Scientist: This site on the bacterial peptide chaperone PqqD mixes greasy side chains, charged groups and loop backbone. How can a binder cover the nonpolar surface while satisfying the polar groups around it?

The target is: MLSRTSRPKLAGRARLRWDNRGRRFMLLHPERGLVLNDTAAEIVKLCDGERSVGEIVDHLKSQYGGAPAAKIEERTLRFLDALAERGLFDRNRAW

The starting minibinder is: SLSRIEEYFKEIKEIIRSSDEIKEAEKGEDESKENINNILDILNQYKKVNRLVKDFMKEFPDDKEAQKRFLELVEEFFEKAAQ

Colleague: We can compare candidates with their parent, the best design at that point. All structures and binding outcomes here are computed rather than measured.

Scientist: What does Glu26Met do in the binder's first helix?

Colleague: Computed binding goes down. Glutamate forms a salt bridge with target Arg75, whereas methionine only grazes target Arg75 and Arg78. Losing the charge pair probably matters, though other contacts also shift.

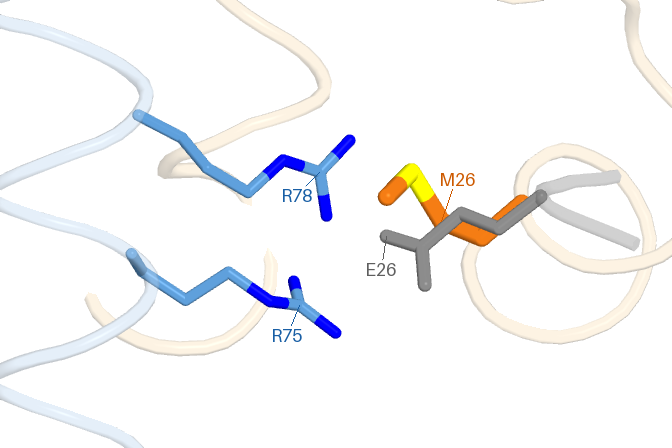
Glu26Met is shown near target Arg75 and Arg78, with the old side chain gray, the new one orange and target residues blue. Each close-up shows one of several predicted models, with close polar atoms joined by dashes; the description keeps to bonds found in a majority of the models.

Scientist: And Asn37Ala, in the binder's second helix?

Colleague: It is predicted to be harmless, without a gain, so the parent stays. Asparagine's hydrogen bond to the backbone of target Val35 seems dispensable, since alanine merely brushes target Val35 and Asn37.

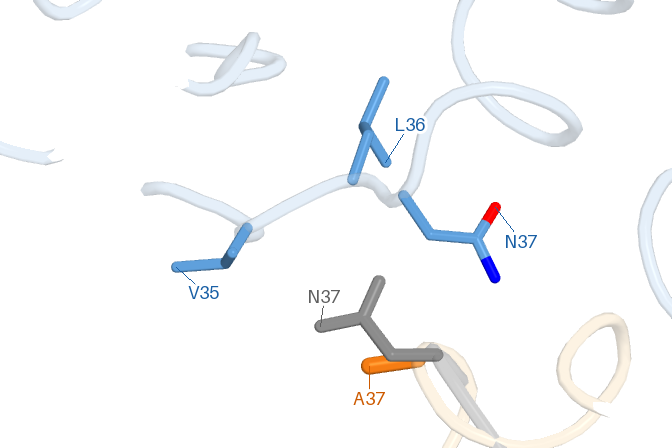
Binder Asn37Ala is shown beside target Val35, Leu36 and Asn37.

Scientist: What about Leu40Tyr, along the same helix?

Colleague: The calculation strongly disfavors it. Leucine nestles among target Thr39, Ala40, Ile43, Arg75 and Phe79. The tyrosine candidate cannot be placed reliably; its larger, hydroxyl-bearing ring may simply not fit.

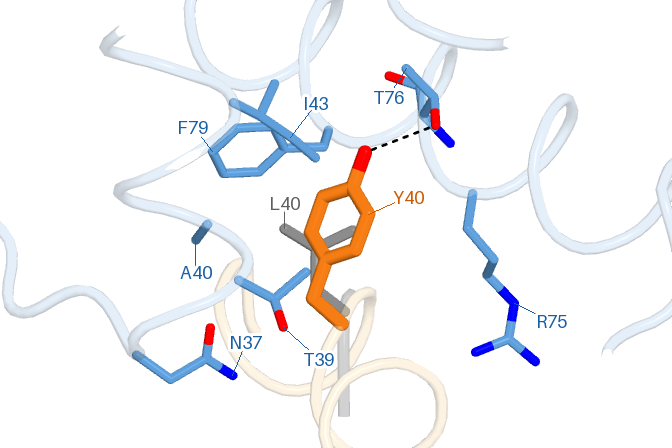
Leu40Tyr is shown among target residues including Thr39, Ile43, Arg75 and Phe79.

Scientist: How does Phe78Arg fare in the third helix?

Colleague: The modelled interface improves, and this becomes the parent. Phenylalanine lies against target loop residues Gly66 and Ala67; arginine keeps only Gly66. Elsewhere, binder Asp41 gains a hydrogen bond to target Asn37, binder Tyr46 trades target Tyr64 for Gly66, and some other packing disappears. Arginine forms no salt bridge with the target, so the benefit may be indirect.

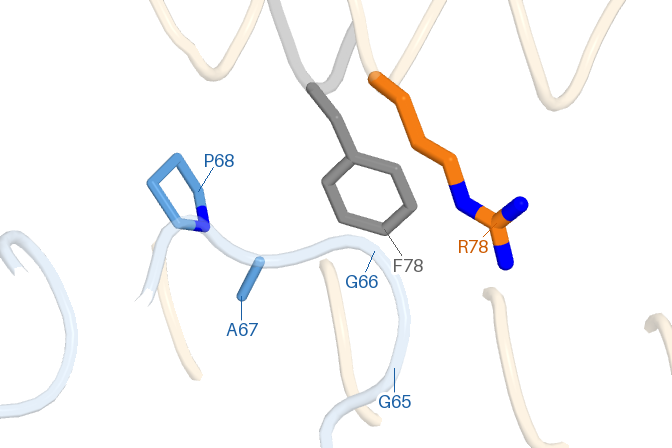
Phe78Arg is shown beside target Gly65, Gly66, Ala67 and Pro68.

Scientist: Back in the second helix, what follows from Tyr46Lys?

Colleague: Computed binding drops sharply. Tyrosine covers target Gly66, Ala67 and Pro68, while lysine meets target Tyr64 instead. Binder Asn50 also loses its hydrogen bond to the backbone of target Gly65. A flexible, charged chain seems a poor substitute for a broad ring against this loop.

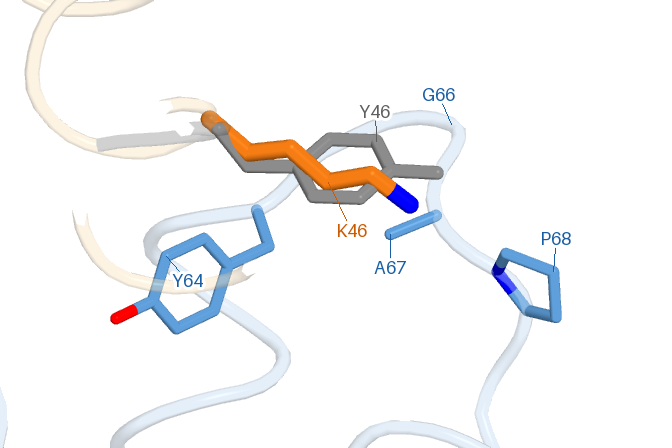
Tyr46Lys is shown with target Tyr64, Gly66, Ala67 and Pro68.

Scientist: And next door, Lys47Phe?

Colleague: That is predicted to weaken binding. Lysine both pairs with target Glu42 and leans on target Tyr64. Phenylalanine keeps Tyr64 and adds target Thr39, but this packing apparently cannot repay the lost salt bridge.

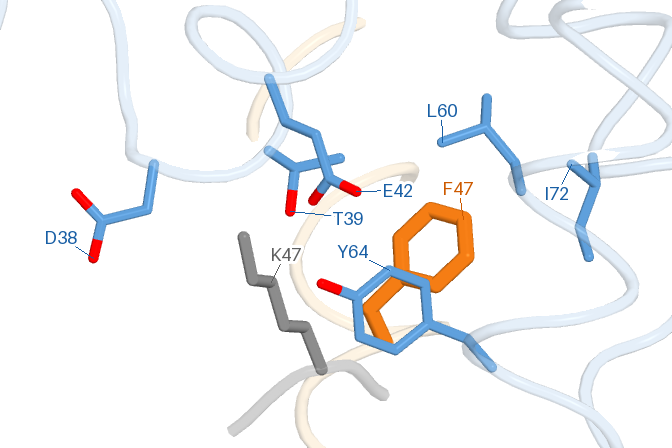
Lys47Phe is shown with target residues including Thr39, Glu42 and Tyr64.

Scientist: What happens with Asn44His, a turn earlier?

Colleague: The modelled interface deteriorates. Asparagine rests against target Asn37 and Thr39, hydrogen bonding to both the side chain and backbone of Thr39. Histidine retains just the side-chain bond, suggesting that the compact amide has the better geometry.

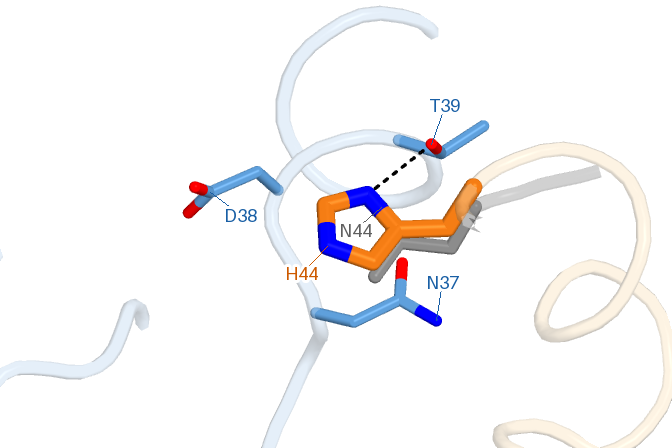
Asn44His is shown near target Asn37, Asp38 and Thr39.

Scientist: What about Ile36Pro, early in that helix?

Colleague: Computed binding is essentially unchanged, and the parent keeps isoleucine. Either residue contacts target Leu34, Phe79, Ala82, Leu83 and Arg86. Proline is nonpolar too, and is probably tolerated because a helix's first turn has little need of the backbone NH it lacks.

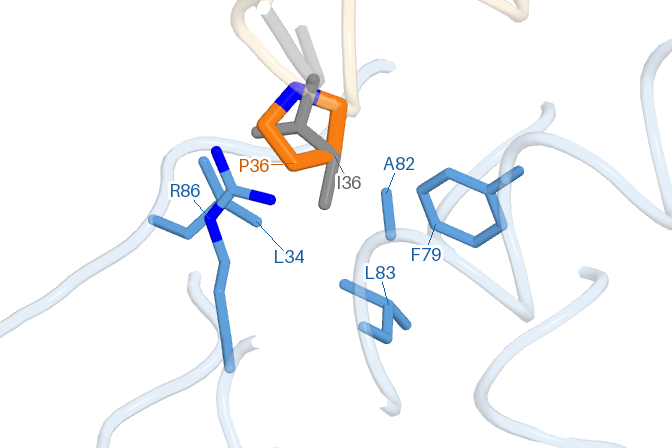
Ile36Pro is shown among target Leu34, Phe79, Ala82, Leu83 and Arg86.

Scientist: How does Glu26Gln compare with the parent?

Colleague: It is disfavored by the calculation. The salt bridge to target Arg75 gives way to a faint touch, and binder Ile39 loses its backbone hydrogen bond to that arginine. Glutamine nearly matches glutamate's shape, so together with methionine it points to the negative charge as what counts.

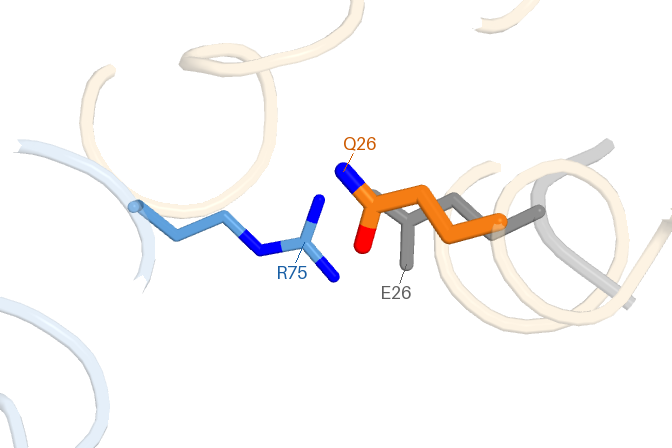
Glu26Gln is shown beside target Arg75.

Scientist: What does Tyr46Ala do?

Colleague: It is predicted to be harmful. The ring's coverage of the target loop disappears, and alanine scarcely reaches Tyr64 and Ala67 there. Binder Asn50 and Ala82 pick up contacts, apparently without making up the difference.

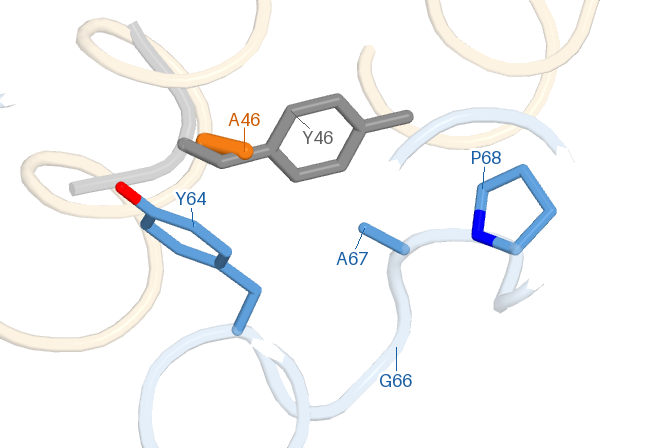
Tyr46Ala is shown with target Tyr64, Gly66, Ala67 and Pro68.

Scientist: And Ile39Glu, in the second helix?

Colleague: Computed binding falls. Isoleucine fits against target Arg75, Arg78 and Phe79. Glutamate keeps the backbone hydrogen bond to Arg75 and gains a salt bridge with target Arg78, but gives up packing against Arg75 and Phe79. Nonpolar coverage seems worth more here than a charge pair.

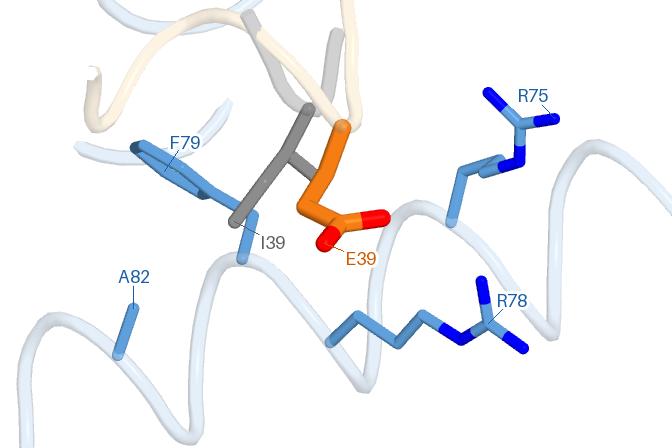
Ile39Glu is shown with target Arg75, Arg78, Phe79 and Ala82.

Scientist: Farther along that helix, what about Asn50Tyr?

Colleague: The calculation disfavors it. Tyrosine touches target Gly65 but loses asparagine's hydrogen bond to its backbone. Binder Asn44 also loses contact with target Asn37 and its bond to the backbone of target Thr39, so the bulk may unsettle the helix's fit.

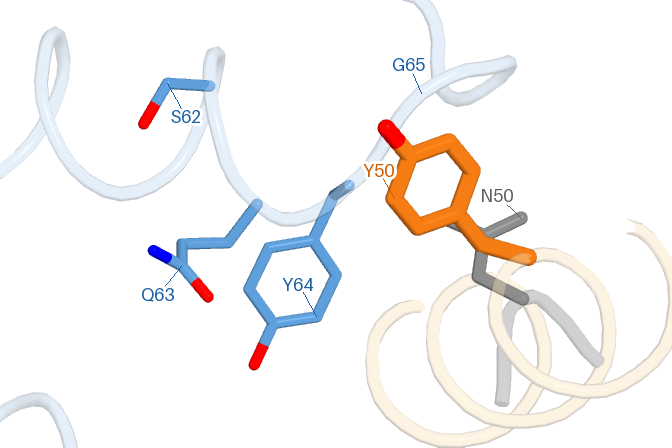
Asn50Tyr is shown near target Ser62, Gln63, Tyr64 and Gly65.

Scientist: What comes of Glu34Tyr, in the binder's loop?

Colleague: The predicted effect is neutral, and the replacement is not kept. Glutamate pairs with target Arg78, while tyrosine finds no consistent partner. This salt bridge appears expendable.

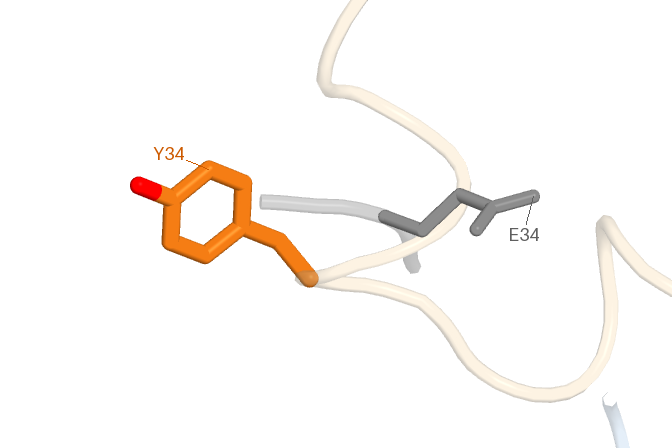
Glu34Tyr is shown with the old binder laid onto the new pose and no target residue close enough to draw.

Scientist: And Arg78Leu, in the binder's third helix?

Colleague: The modelled interface gets worse. Both side chains touch target Gly66, so the direct contact doesn't explain it, although binder Asn50 switches its hydrogen bond from the backbone of target Gly65 to that of Gln63. With arginine favored over both leucine and phenylalanine, this position may prefer a polar residue.

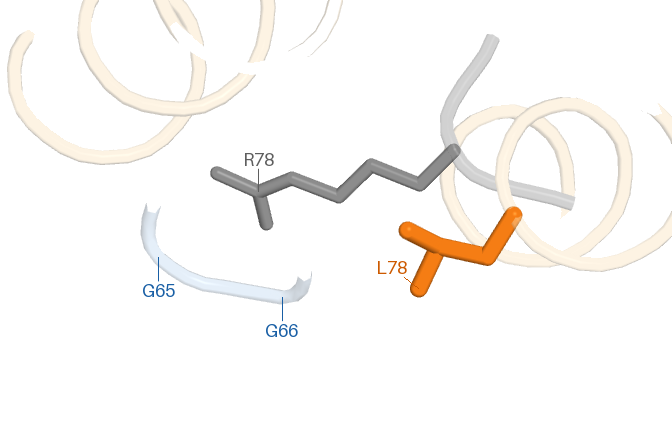
Binder Arg78Leu is shown beside target Gly65 and Gly66.

Scientist: What does Asn37Ala do now that the parent carries Phe78Arg?

Colleague: It is predicted to strengthen binding, and is carried forward. In this parent, the asparagine only skims target Leu34, Val35 and Asn37, and alanine likewise skims Val35 and Asn37. Those contacts don't explain the gain, but removing an amide that no longer hydrogen bonds to the target might lower the cost of shedding water.

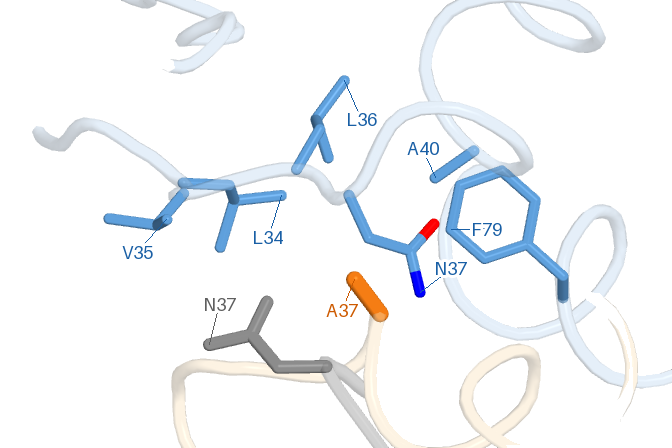
Binder Asn37Ala is shown near target residues including Leu34, Val35 and Asn37.

Scientist: How does Tyr46His fare on that parent?

Colleague: Computed binding goes down. Histidine keeps target Ala67 but loses Gly66 and Pro68, and binder Leu43 parts from target Lys71. Like lysine and alanine, the smaller ring seems unable to span the loop as tyrosine does.

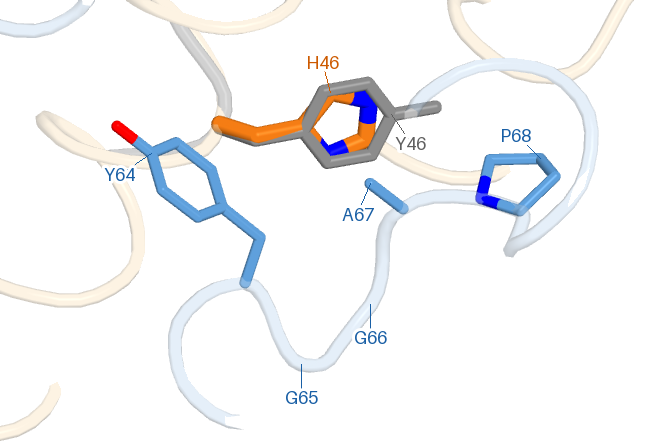
Tyr46His is shown beside target residues Tyr64 through Pro68.

Scientist: Which design comes out best overall?

Colleague: The one carrying Phe78Arg and Asn37Ala. Its modelled interface is far better than the starting one and is predicted with confidence.

Its sequence is: SLSRIEEYFKEIKEIIRSSDEIKEAEKGEDESKENIANILDILNQYKKVNRLVKDFMKEFPDDKEAQKRFLELVEEFREKAAQ

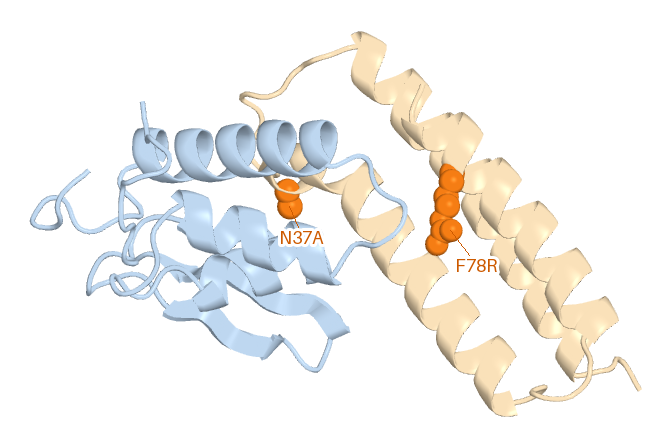
The whole complex is shown with the target pale blue, the binder pale orange, and the Asn37Ala and Phe78Arg side chains as orange spheres.

Scientist: So what does this target want from a binder?

Colleague: The predictions favor an interface carried mainly by the binder's second helix. Nonpolar Ile36, Ile39 and Leu40 cover the patch around target Phe79, with proline tolerated at 36, while the broad ring of binder Tyr46 lies across the target loop. Small amides at binder 44 and 50 hydrogen bond to target Thr39 and Gly65. Binder Glu26 and Lys47 supply opposite charges for target Arg75 and Glu42. Arginine is favored at binder 78 and, alongside it, alanine at 37.

The calculations argue against neutralizing binder 26 or 47, putting an acid at 39, shrinking or removing the ring at 46, and introducing aromatic rings at 40, 44 or 50.